Student: The target is a bacterial glutaredoxin, with this sequence: MSQPEITIYSTLVCPYCVAAKNFLKSKNLEWKEIRIDLDPAEREKMMARAKRTSVPQIFVGDVHVGGYDDMMALHREGKFEPLLAGSKE

The starting design is this antibody Fv: VH: EVQLVQSGAEVKKPGSSVKVSCKASGYTFTYYEIHWVRQAPGQGLEWIGEIDPDDGYTKYNQKFKDRATLTVDKSTSTAYMELSSLRSEDTAVYYCARLKGYYYPDEEEVWGQGTLVTVSS VL: DIQMTQSPSSVSASVGDRVTITCKASQSIGGVLAWYQQKPGKSPKLLIYKAGGLYSGVPSRFSDSGSGTDFTLTISSLQPEDFATYFCQQESENSRTFGGGTKVEIK

In silico complex, binder last:
């Protein structure tokens, strides 16, 4: 069973993007990073997908987790790990 | 030119509510968050909250969470801040602003002219 | 939440003086610290924005320093247009917090 891809939308100068990546690294998880400061088209895609203008924006598969604080809240509630199991038909 | 133009001064009684408007022009309204900040006479600045104009998502200073309501009207490019259960200590100048953030470091920061709200018994 | 304690609350100075303003955070800052200038009857103006070494275009007499909990704004040679109130501001993911302000007055 493959795990859903974790996506982080970020910029170079984003302390909470760094914090989010460090958390995922501490759990031996990998992610795809999309730098919206390097590509304006990717910012437009993030805004459409997340309905937010700020970074970080974190996705597990197609599920919008939110920012760093949102991810940490899910983790403390035991709700982050189930997202990694993926969708069931 | 990017501008934020606020509604005029208001005089309110304790226990009532006030709704301040902030009309944006010169940019795509749904692309940037609008922040609200107040300043009591002779005092410092106090962040009230922010709103994402695309879908109305809000974040609040915990101090104001139960009394402040931020909304937008996308059709008029206007943001609103409503503060209920007014007290004399709510007397302040209220600003809307498009604040610089770490997601677009080249963004220009823009402030409204401020709206004086006076709460008197 | 992080509280920003700003000192001094006021300072009297002359044109040409060096002025130093300090902000202290209640805990280490993981986010961005910025500095604002405000003149009477006017909206605050962003003076210095620092995120990973970024600076807004300010006159060379303004500089900032610090990390962790202790931050400083310095005006190396005060000019007549610099008499104003200065605020630090901490940016976190979900909030903004301002210091109490420092009024720089003409002696």
């Amino acid at each position: 069973m493959s795990q859903p891809e974790i996506t982080i939308y970020s910029t170079l100068v984003c302390p909470y993007c760094v914090a989010a990546k460090n958390f995922l690294k501490s759990k031996n998880l990998e992610w795809k990073e999309i730098r919206i400061d390097l590509d304006p088209a990717e910012r437009e895609k993030m805004m459409a997908r997340a309905k937010r203008t700020s970074v970080p924006q974190i996705f597990v598969g197609d599920v919008h987790v939110g920012g760093y604080d949102d991810m940490m809240a899910l983790h403390r509630e035991g709700k982050f790990e189930p997202l990694l199991a993926g969708s069931k038909e | 030119e990017v501008q934020l133009v606020q509604s005029g001064a208001e005089v309110k009684k304790p226990g009532s509510s006030v709704k301040v408007s902030c009309k944006a022009s010169g940019y795509t309204f749904t692309y940037y968050e609008i922040h609200w900040v107040r300043q009591a006479p002779g005092q410092g600045l106090e962040w009230i909250g922010e709103i994402d104009p695309d879908d109305g998502y809000t974040k609040y200073n915990q101090k104001f969470k139960d009394r402040a309501t931020l909304t937008v009207d996308k059709s008029t490019s206007t943001a609103y801040m409503e503060l209920s259960s007014l007290r004399s200590e709510d007397t302040a100048v209220y600003y809307c602003a498009r604040l610089k953030g770490y997601y677009y470091p080249d963004e220009e920061e823009v402030w409204g002219q401020g709206t004086l709200v006076t709460v008197s018994s | 939440d992080i509280q920003m304690t700003q000192s001094p609350s006021s300072v009297s100075a002359s044109v040409g003086d060096r002025v130093t303003i300090t902000c202290k955070a209640s805990q280490s800052i993981g986010g961005v610290l910025a500095w604002y200038q405000q003149k009477p009857g006017k909206s605050p103006k962003l003076l210095i924005y620092k995120a990973g070494g970024l600076y807004s275009g300010v006159p060379s007499r303004f500089s900032d320093s610090g990390s962790g909990t202790d931050f400083t704004l310095t005006i190396s040679s005060l000019q007549p247009e610099d008499f104003a109130t200065y605020f630090c501001q901490q940016e976190s993911e979900n909030s903004r917090t301002f210091g109490g302000g420092t009024k720089v007055e003409i002696k």

Tutor: All the structures and binding outcomes we discuss are computed predictions, not measurements.

Student: Numbering each chain sequentially, what does heavy-chain Tyr31Asp do?

Tutor: Computed binding goes down sharply. In the starting design, this CDR-H1 tyrosine lies against target Glu44 and Met47, hydrogen bonds to Glu44, and uses its backbone to bond to target Arg43. The mutant has no reliably predicted pose. Aspartate probably gives up the ring's packing while bringing a negative charge near Glu44. The starting design remains the running best.

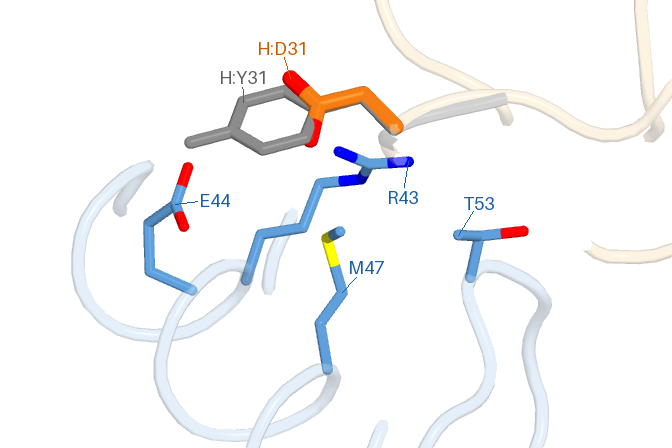
Heavy-chain Tyr31Asp is overlaid on the earlier pose, with the old side chain gray, the new one orange, and target Arg43, Glu44, Met47 and Thr53 blue. Here and below, any dashes link polar atoms that lie close in one sampled model; the text follows the consensus of the predictions, so the two can differ.

Student: What about its neighbor, with heavy-chain Tyr32Phe?

Tutor: That mutant comes out far behind in the prediction. The tyrosine has no consistent contact with the target, yet without its hydroxyl the complex cannot be modelled with confidence. The contacts don't explain this loss.

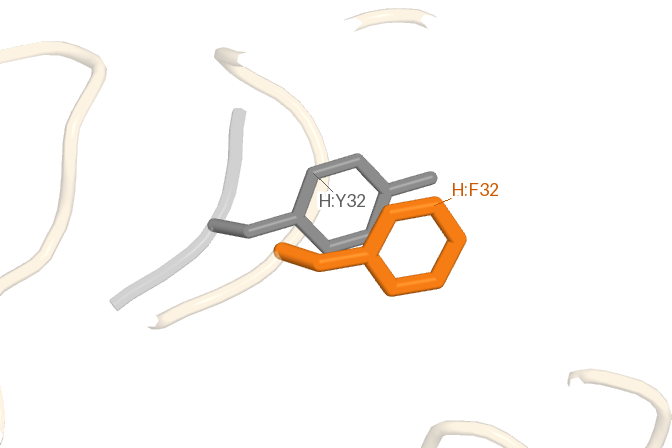
Heavy-chain Tyr32Phe is shown with no target residue near enough to draw.

Student: How does heavy-chain Asp52Arg fare?

Tutor: The modelled interaction gets weaker. This CDR-H2 aspartate hydrogen bonds to the backbone of target Thr53, and the mutant's placement is uncertain. Arginine cannot accept that bond with its side chain, and its length and positive charge may sit poorly beside target Lys51 and Arg52.

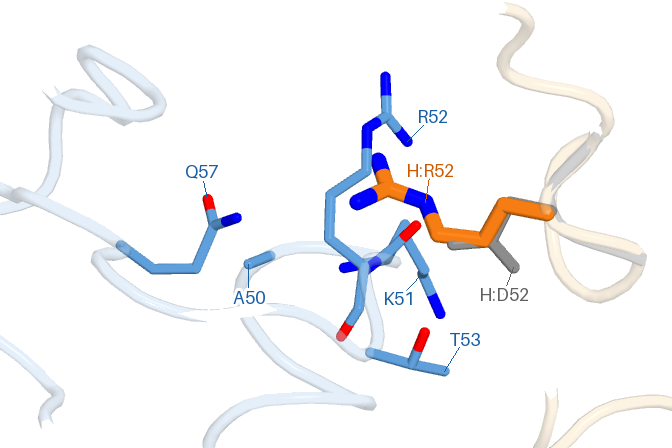
Heavy-chain Asp52Arg is overlaid on the earlier pose near target Lys51, Arg52 and Thr53.

Student: And light-chain Asn94Tyr?

Tutor: Computed binding falls a long way. The asparagine, in CDR-L3, hydrogen bonds to Asp69 on a target helix. No dependable pose emerges with tyrosine, whose ring may be too large to offer a hydrogen bond from the same spot.

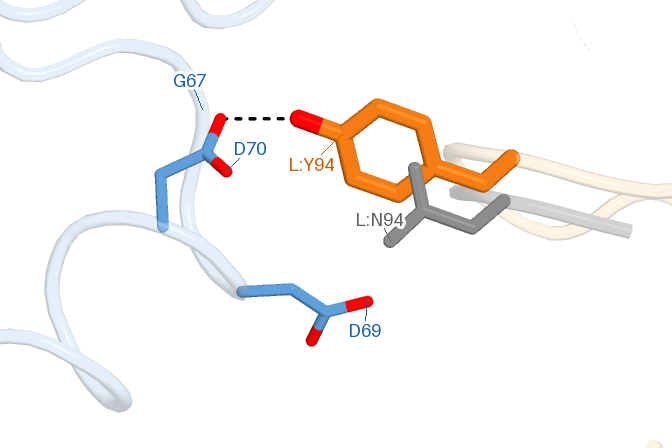
Light-chain Asn94Tyr appears with target Gly67, Asp69 and Asp70.

Student: What happens with light-chain Asn94Asp?

Tutor: It also comes out far behind in the prediction, with no trustworthy pose. Aspartate is about the size of asparagine, so chemistry is the likelier cause here. An amide that can donate a hydrogen bond to target Asp69 becomes a carboxylate that would repel it.

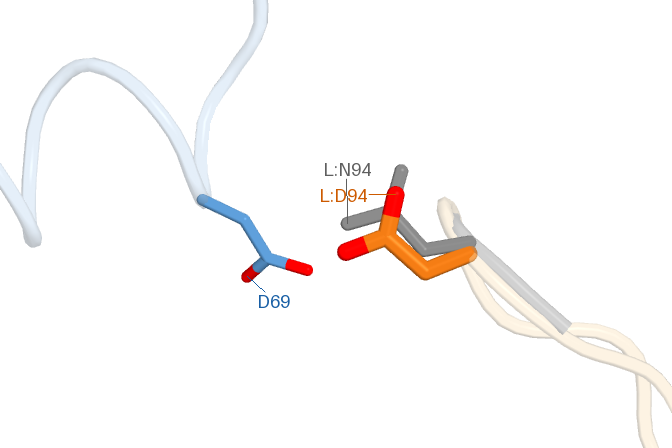
Light-chain Asn94Asp is shown beside target Asp69.

Student: What does heavy-chain Tyr103Phe do?

Tutor: It makes the modelled interaction much weaker. This CDR-H3 tyrosine rests against target Ser54 and Val55, while the mutant's contacts cannot be assigned reliably. Phenylalanine keeps the ring, which suggests the hydroxyl matters, although the packing contacts don't show why.

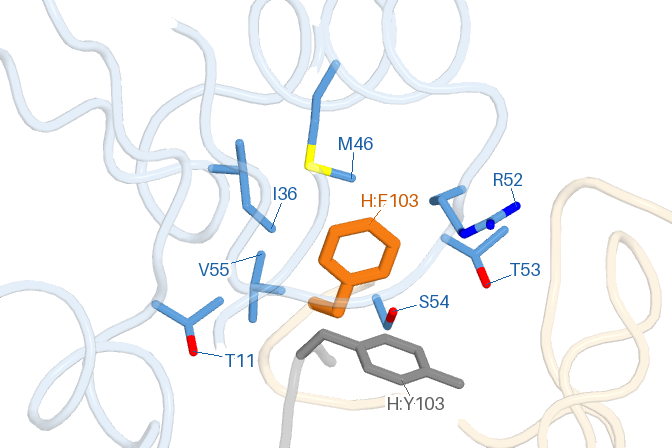
Heavy-chain Tyr103Phe is shown among target residues including Thr53, Ser54 and Val55.

Student: And next door, heavy-chain Tyr104Glu?

Tutor: Computed binding drops steeply. The tyrosine both hydrogen bonds to target Arg43 and packs against it. Glutamate could in principle pair with arginine, but no convincing arrangement is predicted. A broad ring seems to supply something that an opposite charge alone cannot.

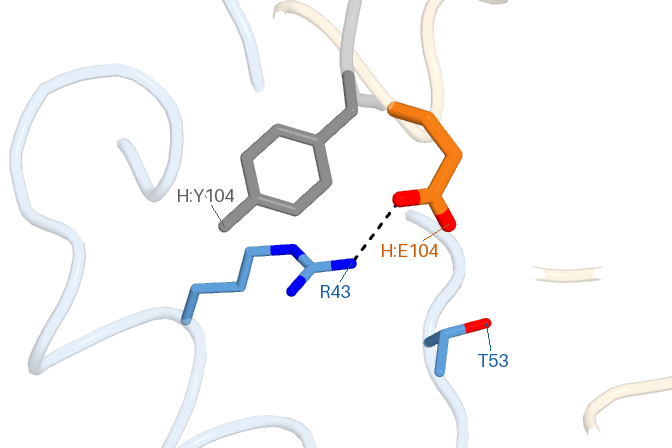
Heavy-chain Tyr104Glu appears with target Arg43 and Thr53.

Student: How about light-chain Ser92Gly?

Tutor: This mutant comes out ahead in the prediction and becomes the running best. The CDR-L3 serine packs against target Tyr16, which glycine only grazes. Elsewhere, heavy-chain Tyr102 gains contact with target Val13. Removing the side chain may relieve crowding or let the loop take a more comfortable shape.

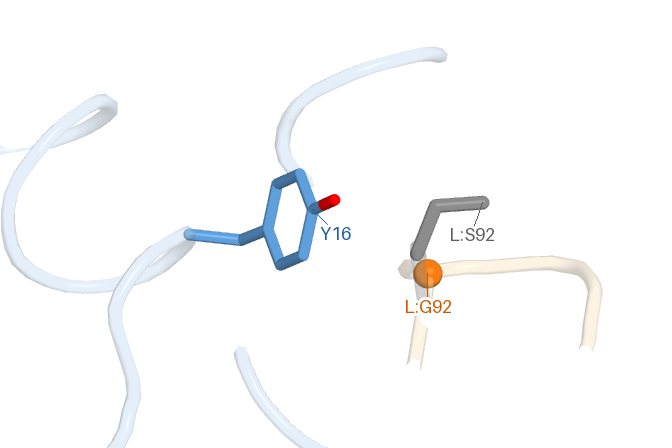
Light-chain Ser92Gly is shown beside target Tyr16.

Student: With that glycine carried forward, what does heavy-chain Tyr102Gln do?

Tutor: The modelled interaction gets far weaker. In the running best, this CDR-H3 tyrosine lies across target Val13, Cys14, Pro15, Tyr16 and Val55, and its backbone hydrogen bonds to target Thr11. Glutamine leaves the pose uncertain. A flexible polar side chain is probably a poor cover for this largely nonpolar patch.

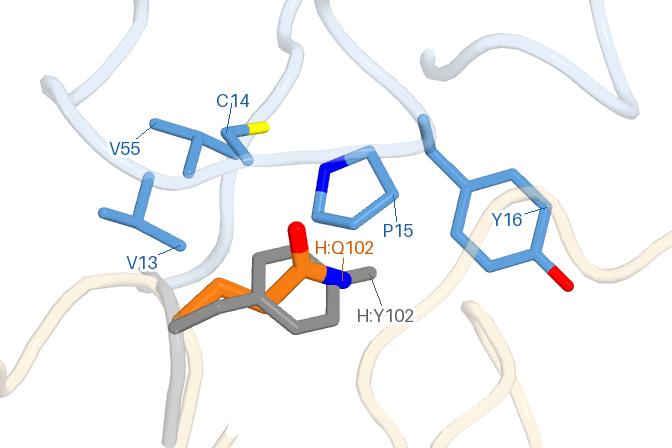
Heavy-chain Tyr102Gln appears with target Val13, Cys14, Pro15, Tyr16 and Val55.

Student: What about heavy-chain Tyr32Gln?

Tutor: Computed binding goes down. The tyrosine now just brushes target Arg43, while glutamine makes no lasting contact, and heavy-chain Tyr102 loses its packing against target Val13. Since phenylalanine also does poorly here, tyrosine may help hold the surrounding loops in shape, but that is an inference.

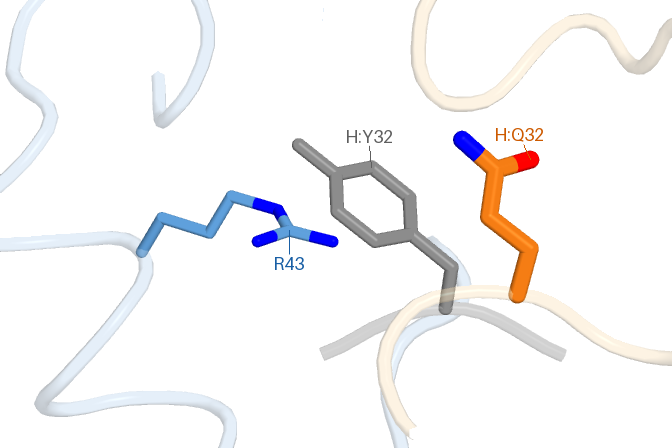
Heavy-chain Tyr32Gln is shown near target Arg43.

Student: How does heavy-chain Glu33Pro fare?

Tutor: Computed binding goes up, and the mutation joins light-chain Ser92Gly in the running best. The CDR-H1 glutamate hydrogen bonds to target Thr53, whereas proline hardly reaches it, and heavy-chain Tyr102 loses contact with target Val13. Those losses don't account for a gain. Proline may steady the loop, or spare the cost of partly burying a charge.

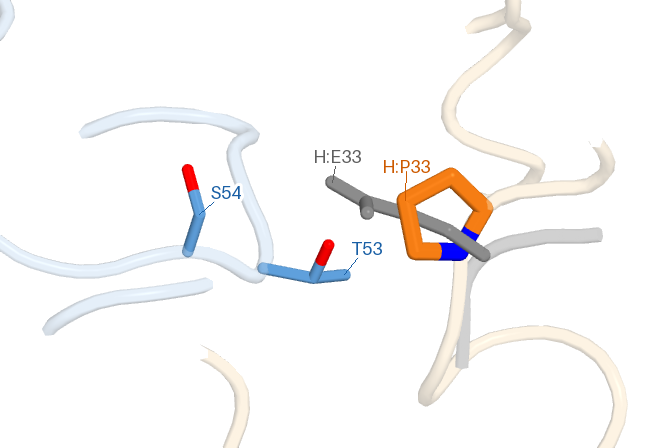
Heavy-chain Glu33Pro appears with target Thr53 and Ser54.

Student: On that background, what does heavy-chain Tyr102Lys do?

Tutor: It lands far behind in the prediction. The tyrosine here packs against target Pro15, Tyr16 and Val55, with a backbone-to-backbone hydrogen bond to Val55. The lysine mutant cannot be placed with confidence. Like glutamine, lysine lacks a ring, and it brings a charge to a surface that probably favors nonpolar contact.

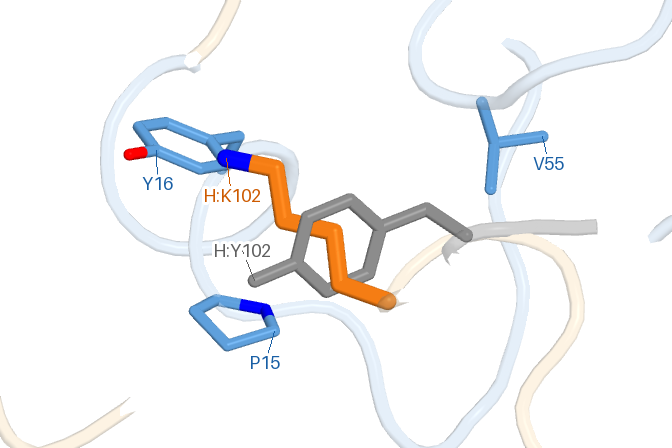
Heavy-chain Tyr102Lys is overlaid on the earlier pose with target Pro15, Tyr16 and Val55.

Student: And light-chain Asn94His?

Tutor: The modelled interaction weakens. Histidine still touches target Asp69, but the asparagine's hydrogen bond is gone. Taken with tyrosine and aspartate, this suggests that the position needs a small neutral donor with suitable geometry.

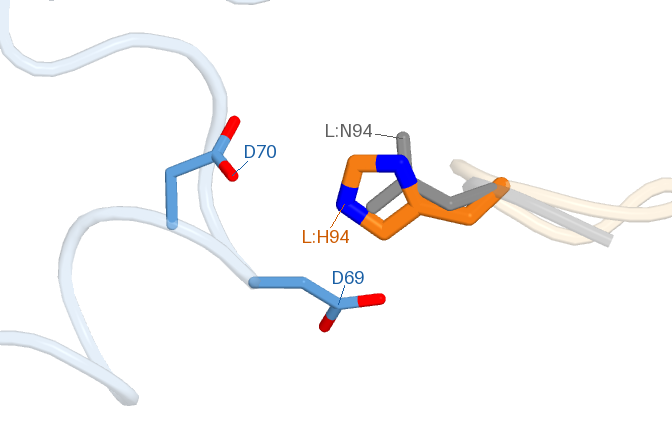
Light-chain Asn94His is shown with target Asp69 and Asp70.

Student: What happens with light-chain Glu93Met?

Tutor: There is a large drop in computed binding. This CDR-L3 glutamate nestles against target Tyr16, Gly67, Tyr68 and Asp69, and hydrogen bonds to the backbone of Tyr68 and Asp69. Methionine removes a like charge close to Asp69, yet yields no reliable pose. The backbone bonds apparently outweigh that repulsion.

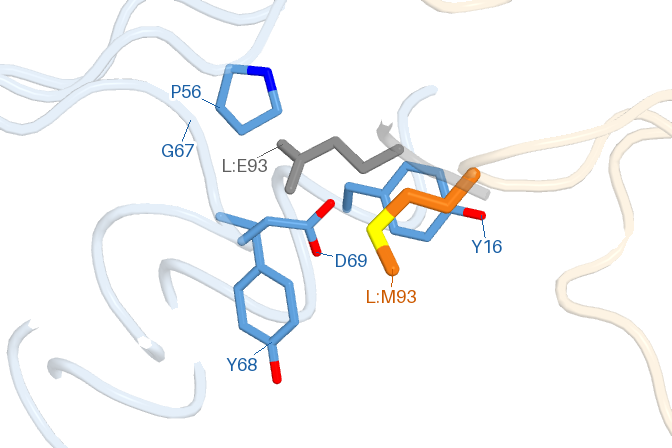
Light-chain Glu93Met appears with target Tyr16, Pro56, Gly67, Tyr68 and Asp69.

Student: What about heavy-chain Pro33Leu?

Tutor: The prediction puts it far behind the running best. Proline and leucine each make only glancing contact with target Thr53, so the contacts offer no explanation. Leucine is uncharged too, which hints that proline's compact shape or constrained backbone matters beyond simply removing the original glutamate's charge.

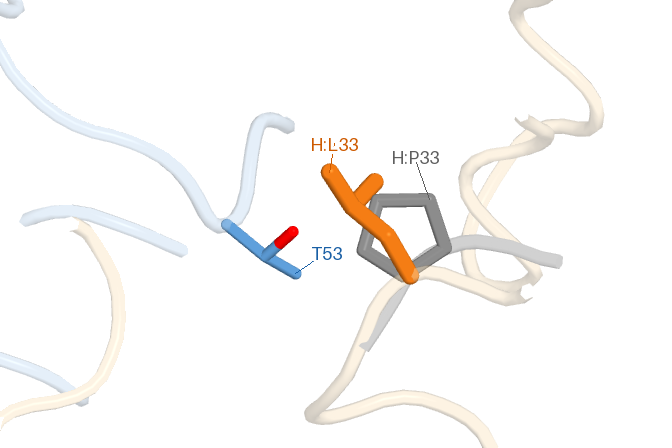
Heavy-chain Pro33Leu is shown beside target Thr53.

Student: How does heavy-chain Tyr102Trp do?

Tutor: Computed binding is essentially unchanged, so the running best keeps tyrosine. Tryptophan preserves the packing against target Pro15 and Tyr16 and the backbone bond to target Val55. It trades packing against Val55 for target Val13 and Cys14. Set beside glutamine and lysine, this suggests that the patch favors an aromatic face and can accommodate either ring.

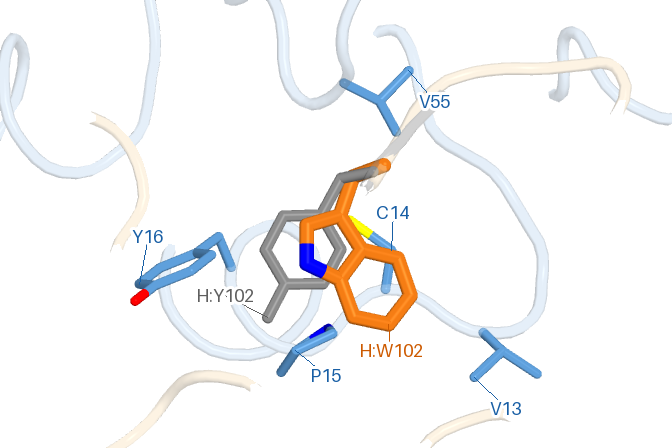
Heavy-chain Tyr102Trp appears with target Val13, Cys14, Pro15, Tyr16 and Val55.

Student: And light-chain Glu93Ile?

Tutor: The modelled interaction becomes much weaker, and the pose is unresolved. Isoleucine's side chain cannot accept the hydrogen bonds that glutamate takes from the backbone of target Tyr68 and Asp69. As with methionine, hydrophobic bulk seems no substitute for that polar fit.

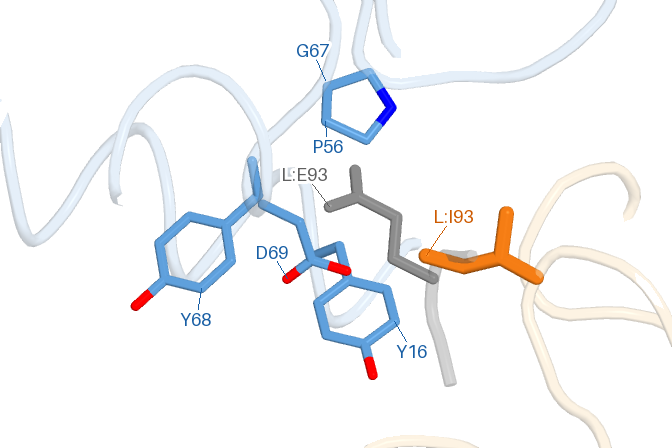
Light-chain Glu93Ile is shown with target Tyr16, Pro56, Gly67, Tyr68 and Asp69.

Student: What does light-chain Gly30Ile do?

Tutor: Computed binding rises greatly, making this mutant the running best. The CDR-L1 glycine only skims target Pro15 and Tyr16. Isoleucine packs against both and reaches target Ala19 and Tyr68, while heavy-chain Tyr104 gains contact with target Thr11. The branched side chain probably covers nonpolar helix surface that glycine leaves open.

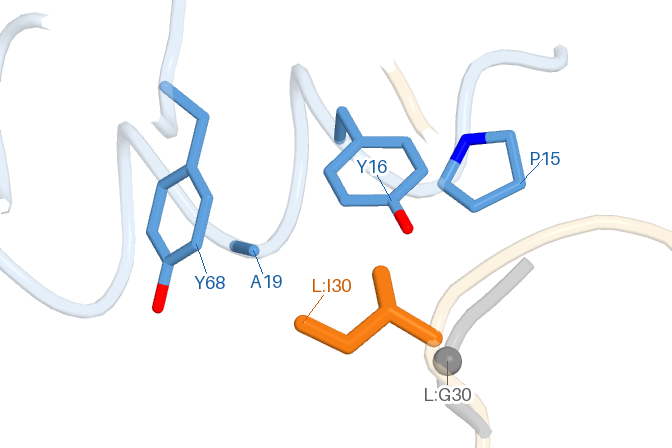
Light-chain Gly30Ile appears with target Pro15, Tyr16, Ala19 and Tyr68.

Student: Which design is best overall?

Tutor: The one combining heavy-chain Glu33Pro with light-chain Gly30Ile and Ser92Gly. It comes out far ahead of the start in the prediction, and its interface is modelled with confidence. Its sequence is: VH: EVQLVQSGAEVKKPGSSVKVSCKASGYTFTYYPIHWVRQAPGQGLEWIGEIDPDDGYTKYNQKFKDRATLTVDKSTSTAYMELSSLRSEDTAVYYCARLKGYYYPDEEEVWGQGTLVTVSS VL: DIQMTQSPSSVSASVGDRVTITCKASQSIIGVLAWYQQKPGKSPKLLIYKAGGLYSGVPSRFSDSGSGTDFTLTISSLQPEDFATYFCQQEGENSRTFGGGTKVEIK

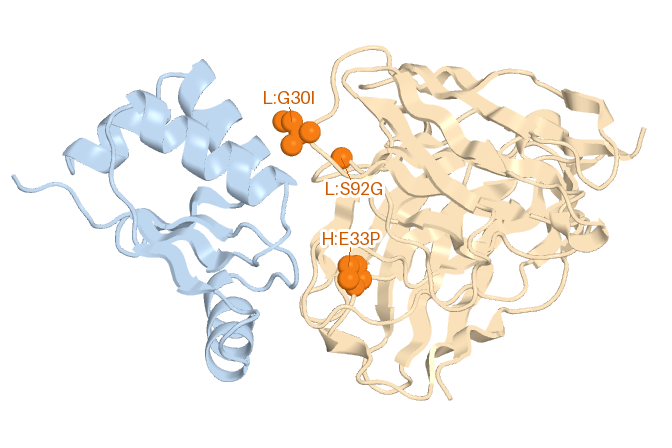
The whole final complex shows the target in pale blue and the binder in pale orange, with side chains that differ from the start as orange spheres.

Student: So what does this target want from a binder?

Tutor: The predictions favor nonpolar cover around target Pro15 and Tyr16, from isoleucine at light-chain position 30 and tyrosine or tryptophan at heavy-chain position 102. Beside that patch they favor precise polar partners: light-chain Glu93 for the backbone of target Tyr68 and Asp69, and light-chain Asn94 for a hydrogen bond to Asp69.

They also favor heavy-chain tyrosines at position 31, against the target helix bearing Arg43, Glu44 and Met47, and at positions 103 and 104, against the nearby target loops. Heavy-chain Asp52 suits the backbone of target Thr53. Heavy-chain Asp55 and Tyr57 meet target Arg52 with a salt bridge and packing, though no mutant tests them. Where contact is light, the preferred residues are heavy-chain Tyr32 and Pro33 and light-chain Gly92, perhaps for loop shape.

The predictions argue against replacing interface rings with charged or flexible polar side chains, putting hydrophobic residues in place of light-chain Glu93, or adding acids opposite target Glu44 and Asp69. Even removing the hydroxyl from heavy-chain Tyr32 or Tyr103 carries a large cost in computed binding.